The target was a bacterial DUF3237 domain-containing protein.

Target sequence: MATAELVEVGLIDIRLGDSVEVGNGPKGTRLVVDVPEVSLKSDRVNATLATNDCADWLTLSEDGQLGSLDVRLTLKTDDGAYIYVEYGGRSNMASGLIATAPTFQTGHEKYKWLNSVQAVAAGQVNLEEGHLVYRLYEVKVTAEEGLV

Starting binder: SEGEMREIRRQIRALKRELAALERAYEKAVAEIERKLARYGQDNPALRRELINVDGGFYREKLRLLMMIFSLNRRLRKLEKAAAAS

Backbone model:
């Protein structure tokens, strides 16, 4: 059977923008939070936000303690490649801790290895400062040959 | 302007006081509900629903206040940057 290991890839630094409270509806309480600034810093990829369409289509549970993230963005690397990113996740609203599962898409030969990556990220948000930092991990899946 | 920046700083301080008051009120409300749960049963459905409502009201209002503080801080930094450039 298979096993998984988390391999740290890098850091994602996010500055939040304005938000719009849409309110209660069929999918819980809806907020839309603009994200004007994103950077990804790592050994293999260094990129910033390529366009102004990044936001979180956030929903909240009835008791307000759980958030469900829905985010998409496009990054531009320091050498001019484009990487599309999207993720969902869960936030603990009391602690500001967030778990997400990013995936990537790019046609650029240097970065096409990202197309096969399933990532996870561990984040912490300071809502008062509008600052969110994720530690990004690749999920490495291997066949288990036996316990050693 | 400096008058606008001073007013924004005042608003931020007032919101932070509101947030602290909200947190104190929440702690008191939860403590009272928990005392009633201990007295009338941990599974009391009316008290459990009341706790859900108190939690939901608190976390939504806390989020609102934090986002207002952030929005004002963002505007303040923008004004400070403009003033330094002139």
């Amino acid at each position: 059977m298979a096993t998984a290991e988390l391999v740290e890839v890098g850091l994602i630094d996010i500055r939040l923008g304005d938000s719009v409270e849409v309110g209660n509806g069929p999918k819980g309480t809806r907020l839309v939070v603009d994200v004007p600034e994103v950077s990804l810093k790592s050994d293999r990829v260094n990129a910033t936000l390529a366009t102004n369409d990044c936001a979180d289509w956030l929903t909240l549970s009835e008791d307000g303690q759980l958030g469900s993230l829905d985010v998409r963005l496009t990054l531009k690397t320091d050498d001019g490649a484009y990487i599309y990113v999207e993720y969902g996740g869960r936030s603990n609203m009391a602690s500001g801790l967030i778990a997400t599962a990013p995936t990537f898409q790019t046609g650029h030969e240097k970065y096409k290895w990202l197309n096969s990556v399933q990532a996870v990220a561990a984040g912490q948000v300071n809502l008062e400062e509008g600052h969110l930092v994720y530690r990004l991990y690749e999920v490495k899946v291997t066949a288990e040959e036996g316990l050693v | 302007s400096e008058g606008e920046m001073r007013e924004i700083r005042r608003q931020i301080r007032a919101l932070k006081r509101e947030l602290a008051a909200l947190e104190r009120a929440y702690e008191k409300a939860v403590a009272e509900i928990e005392r009633k749960l201990a007295r009338y049963g941990q599974d009391n459905p009316a008290l459990r629903r009341e706790l859900i409502n108190v939690d939901g009201g608190f976390y939504r209002e806390k989020l609102r206040l934090l986002m207002m503080i952030f929005s004002l801080n963002r505007r303040l930094r923008k004004l400070e940057k403009a003033a330094a450039a002139s």

All structures and binding outcomes here were computed predictions, and none was measured experimentally.

The first candidate, I52Y, was classed as reducing predicted affinity. In the binder's second helix, Ile52 had rested against Glu62 and Asp63 of a target loop. With tyrosine there, the binder could not be placed reliably on the target. The larger ring may have fitted poorly against that loop, and the starting sequence remained the working design.

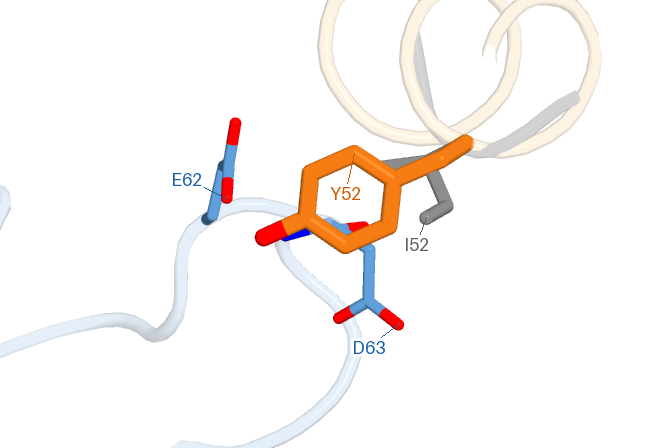
I52Y laid onto the earlier design's pose, with the old side chain in gray, the new one in orange, and target Glu62 and Asp63 in blue. The close-ups each come from a single predicted structure, whose polar contacts are dashed; some don't hold up in repeat predictions, and the text doesn't count them.

For D55L, modelled binding came out level with the working design. Binder Asp55 had hydrogen-bonded to target Gln65, whereas leucine only grazed Gln65 and Asp63. Salt bridges appeared from binder Arg49 to target Glu62 and from binder Arg77 to target Glu129, so the lost bond was perhaps minor or compensated. The substitution was not kept.

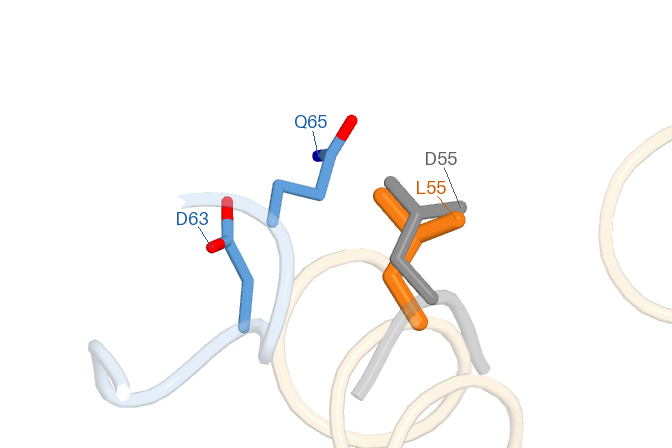
D55L beside target Asp63 and Gln65.

L66H was expected to leave the strength of the complex unchanged. Binder Leu66, further along the second helix, had lain against target Leu127 and Glu128, and histidine retained only Leu127. Binder Ile69 also lost touch with target Glu128, while binder Arg49 paired with target Glu62. A more polar side chain seemed tolerable here, but leucine stayed.

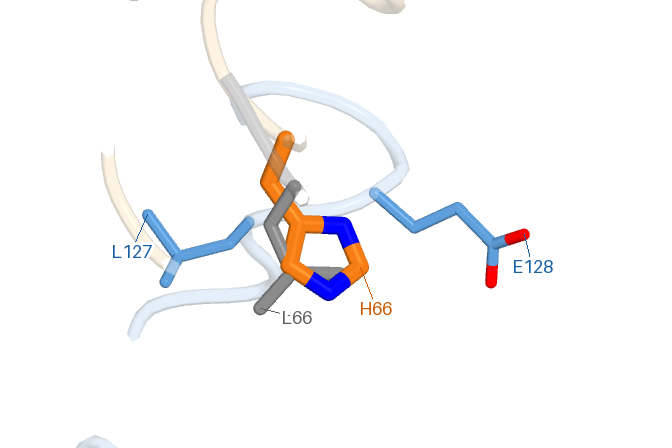
L66H with target Leu127 and Glu128.

Once K16N + L66S + R74Q was in the sequence, predicted affinity was lower, and no dependable bound arrangement emerged. The substitutions removed the charges behind two salt bridges, from Lys16 in the binder's first helix to target Glu128 and from binder Arg74 to target Asp18, and shortened the side chain beside target Leu127. Losing positive charge opposite an acidic surface was a plausible cause, though the individual effects could not be separated. The set was dropped.

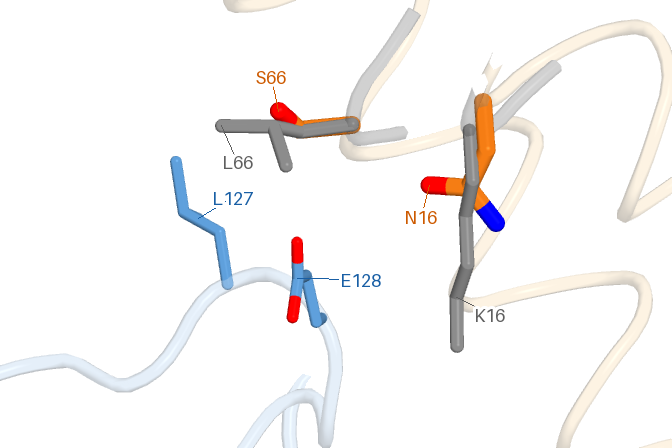
L66S and K16N near target Leu127 and Glu128.

Y59A had no expected effect on affinity. The ring of binder Tyr59 had covered target Gly64, Gln65 and Ala94, and alanine reached only Gly64. Binder Asp55, Leu66 and Ile69 also lost their respective contacts with target Gln65, Leu127 and Glu128. The contacts did not explain why a thinner interface fared as well, and tyrosine was retained.

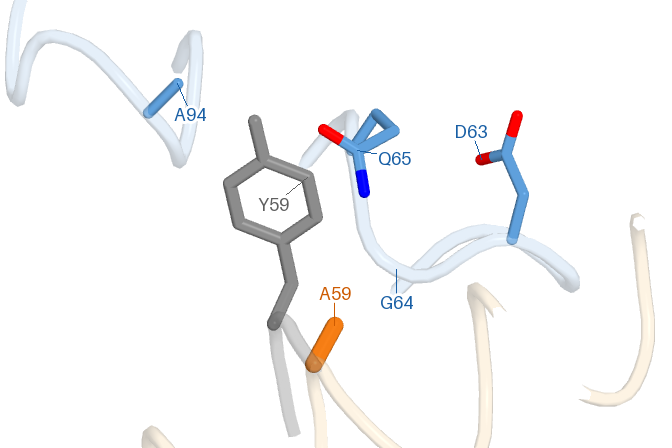
Y59A with target Asp63, Gly64, Gln65 and Ala94.

Carrying S1G, the binder was predicted to bind like the working design. Neither serine nor glycine at its amino terminus made a persistent contact with the target. Far from the substitution, binder Phe70 picked up target Glu128 and binder Arg74 lost its bridge to target Asp18, possibly just variation between modelled structures. Serine stayed.

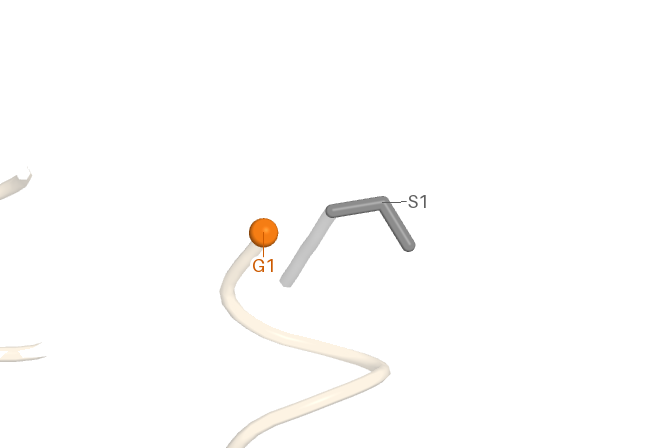
S1G, with no target residue near enough to draw.

F70Y was classed as neutral for computed affinity. Binder Phe70 had sat among target Leu16, Gly17, Glu129 and Gly130. Tyrosine occupied much the same site, exchanging Gly17 for Glu128 and hydrogen-bonding to the Leu16 backbone, and binder Arg49 bridged to target Glu62. The site could apparently accept a polar group, but this one brought no net advantage and was not adopted.

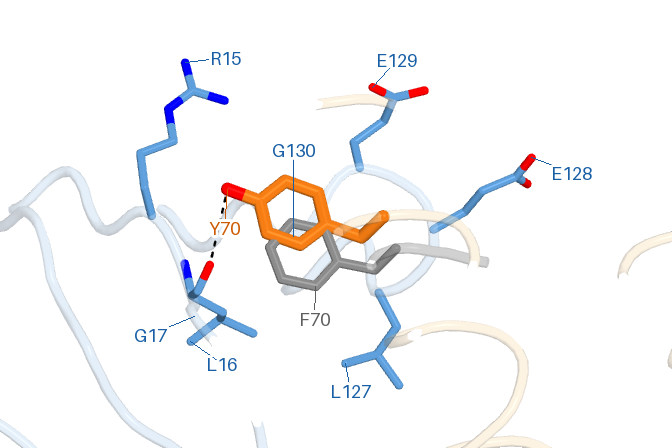
F70Y among target Arg15 to Gly17 and Leu127 to Gly130.

For I69N, the predicted result was parity with the working design. Binder Ile69 had leaned on target Glu128, which asparagine scarcely reached. The salt bridges from binder Lys16 and Arg74 disappeared, while binder Arg49 gained one with target Glu62. This suggested that neither lost bridge was indispensable as a fixed pairing. Isoleucine remained.

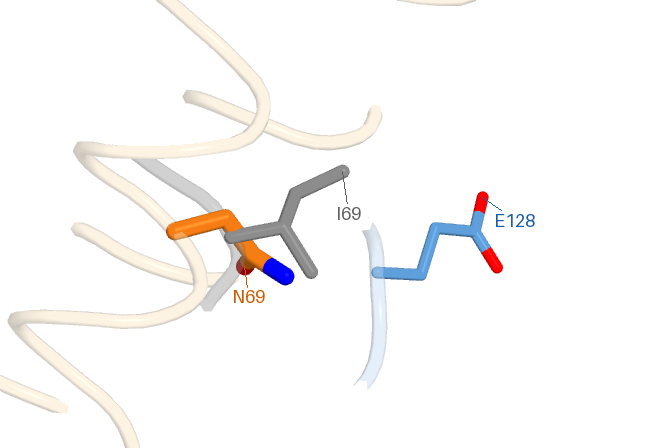
I69N next to target Glu128.

L66Y was expected neither to strengthen nor to weaken the complex. Tyrosine met target Leu127 and Glu128, as leucine had. Binder Ile69 lost its contact with target Glu128, and binder Arg74 traded its bridge to target Asp18 for contact with target Pro36. There appeared to be room for a ring but no reward for it, so the working design stood.

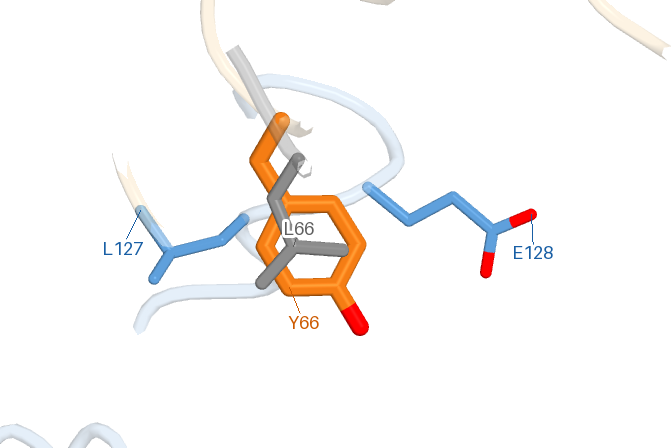
L66Y alongside target Leu127 and Glu128.

With L66R + M67Q + F70V in place, computed affinity fell, and the binder's position became uncertain. Binder Leu66 had contacted target Leu127 and Glu128, binder Met67 had brushed target Gly17, Ser19 and Leu127, and binder Phe70 had spanned the target segments around Leu16 and Gly130. Making two neighbouring hydrophobic residues polar while shrinking a third may have undone this patch, but no single substitution could be blamed. None was carried forward.

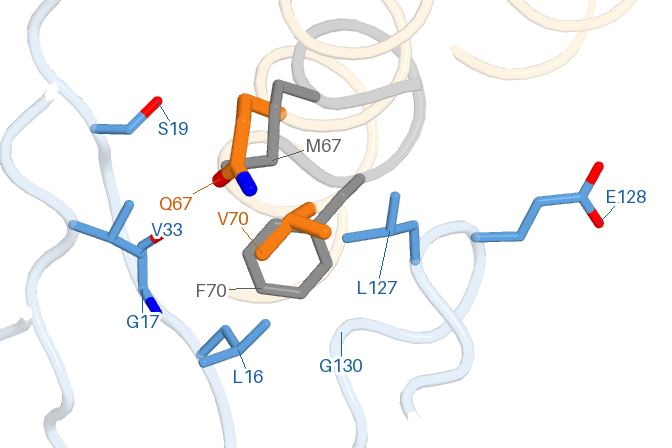
F70V and M67Q with target Leu16, Gly17, Ser19, Val33, Leu127, Glu128 and Gly130.

The predicted effect of I52Q + R74M + R77G on affinity was detrimental, leaving no trustworthy complex to inspect. Binder Ile52 had touched target Glu62 and Asp63, binder Arg74 had paired with target Asp18, and binder Arg77 had just reached target Glu129. Disturbing both ends of the interface while removing two positive charges may have been too much together. The candidate was set aside.

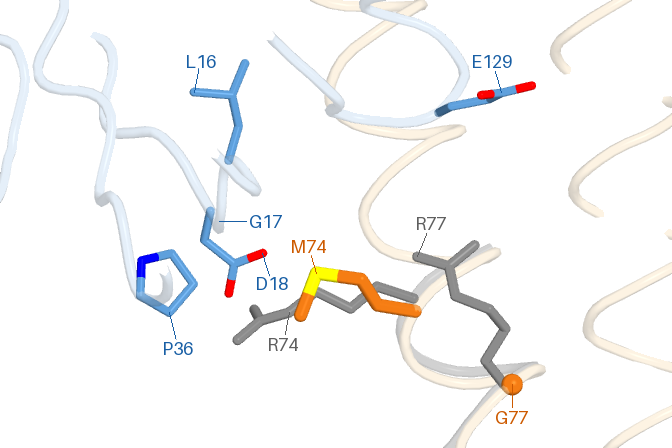
R74M and R77G near target Leu16, Gly17, Asp18, Pro36 and Glu129.

Carrying D55A + L63K + L66F, the binder was predicted to bind worse than the working design, and it found no convincing placement. Binder Leu63 had nestled against target Leu31, Met93 and Leu127, a hydrophobic cluster where a lysine charge would be costly to bury. The binder had already tolerated losing the Asp55 hydrogen bond and gaining a ring at position 66, so L63K was the likeliest cause, although it was never tested alone. The set was discarded.

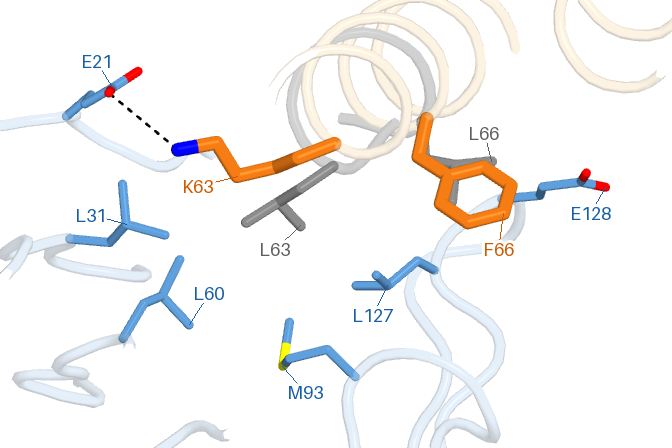
L63K and L66F with target Glu21, Leu31, Leu60, Met93, Leu127 and Glu128.

S71K was classed as enhancing predicted affinity and entered the working design. Like the serine it replaced, binder Lys71 only skimmed target Asp18. Salt bridges formed from binder Arg49 to target Glu62 and from binder Arg77 to target Glu129, but both had also appeared with D55L without benefit. The contacts therefore gave no clear explanation, though extra positive charge near an acidic surface may have helped.

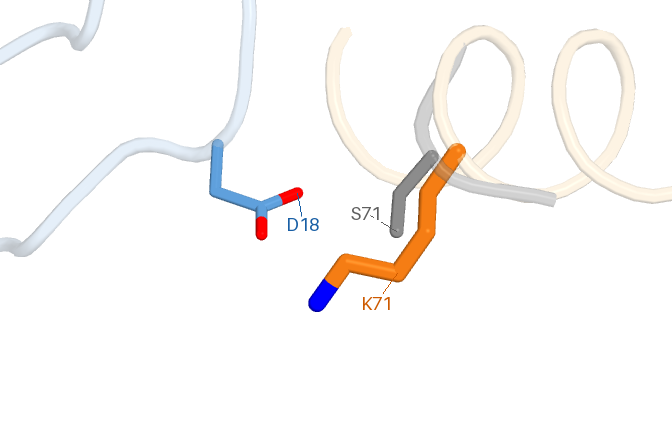
S71K beside target Asp18.

For F70N, modelled binding showed a large gain over the working design, and the substitution was kept. Where the phenylalanine ring had simply rested on the surface, binder Asn70 hydrogen-bonded to the backbone of target Leu16, Gly17 and Gly130. It also touched target Glu128, and their main chains shared a hydrogen bond. Nearby, binder Lys71 settled against target Asp18, binder Asn73 bonded to target Glu129, and binder Arg74 reached target Gly17. A short amide that both donates and accepts hydrogen bonds probably matched this exposed backbone better than either aromatic ring, and may have let the helix approach more closely.

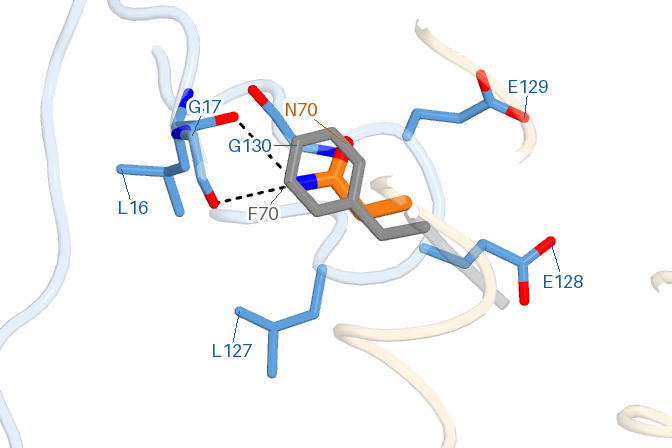
F70N among target Leu16, Gly17 and Leu127 to Gly130.

N53Q was expected to leave the complex about as stable as before. Binder Asn53 had made only glancing contact with target Glu62, and glutamine made no lasting contact, consistent with a peripheral position. The bond from binder Asn73 to target Glu129 was lost without evident cost. Asparagine stayed.

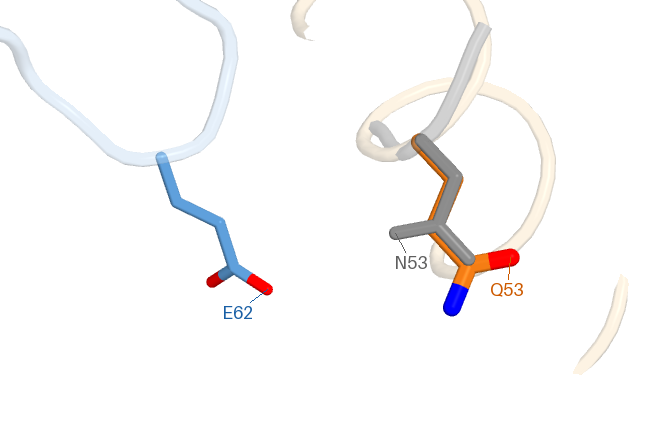
N53Q near target Glu62.

Once L19I + D55N + L66S was introduced, predicted affinity was higher, and all three joined the working design. In the binder's first helix, Ile19 lightly touched target Glu128, where leucine had made no regular contact. Binder Asn55 stayed against target Asp63 without aspartate's like-charge repulsion, but gave up the bond to target Gln65. Binder Ser66 still met target Leu127. Binder Asn70 shifted its packing from target Glu128 to Gly130 and lost its hydrogen bond to the latter. Relief of repulsion may have contributed, but D55L had also removed that charge without a gain, so the credit belonged to the set.

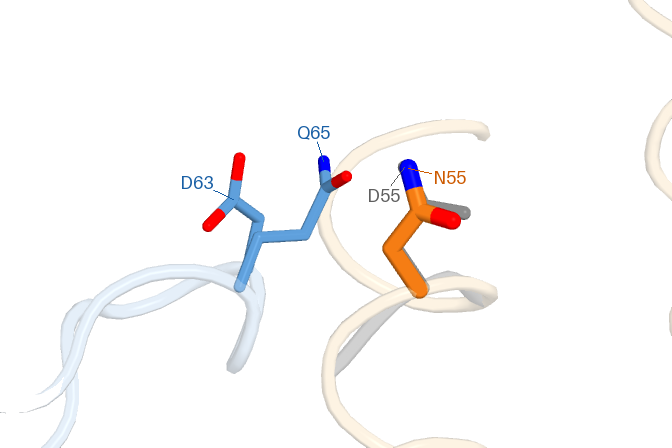
D55N with target Asp63 and Gln65.

The best design overall carried L19I + D55N + L66S + F70N + S71K. It ranked far above the start in predicted binding, with a confidently modelled interface.

Its sequence: SEGEMREIRRQIRALKREIAALERAYEKAVAEIERKLARYGQDNPALRRELINVNGGFYREKLRLSMMINKLNRRLRKLEKAAAAS

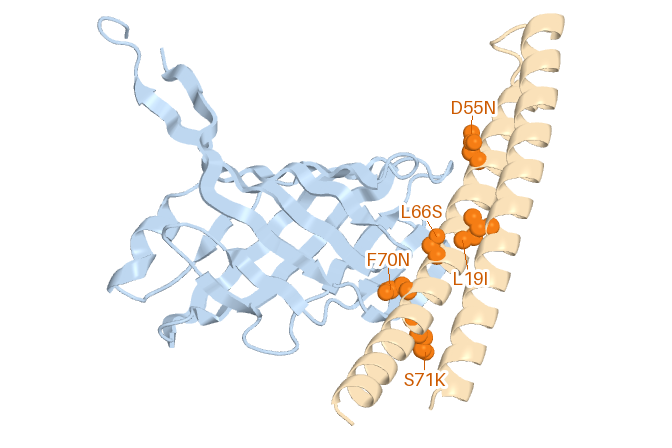
The whole final complex, with the target in pale blue, the binder in pale orange, and side chains that differ from the start as orange spheres.

Against this target, the predictions favored a helix combining a hydrophobic centre with backbone hydrogen bonding and basic flanks. The clearest preference was for asparagine at binder position 70, facing the main chain of target Leu16, Gly17 and Glu128. Binder Leu63 supplied the hydrophobic contact with target Leu31 and Leu127, while binder Ile52 and Gly56 fitted closely against the loop around target Asp63, the glycine through a backbone hydrogen bond. Lysine or arginine at binder positions 16, 71, 74 and 77 complemented target Glu128, Asp18 and Glu129, and neutral binder Asn55 was compatible with target Asp63. Binder positions 59, 66 and 69 touched the target but tolerated the single substitutions tried. The predictions argued against a bulky ring at binder position 52 and, less directly because the evidence came from combined substitutions, against a charge at 63, stripping the basic residues, or cutting back the hydrophobic surface at 66, 67 and 70 all at once.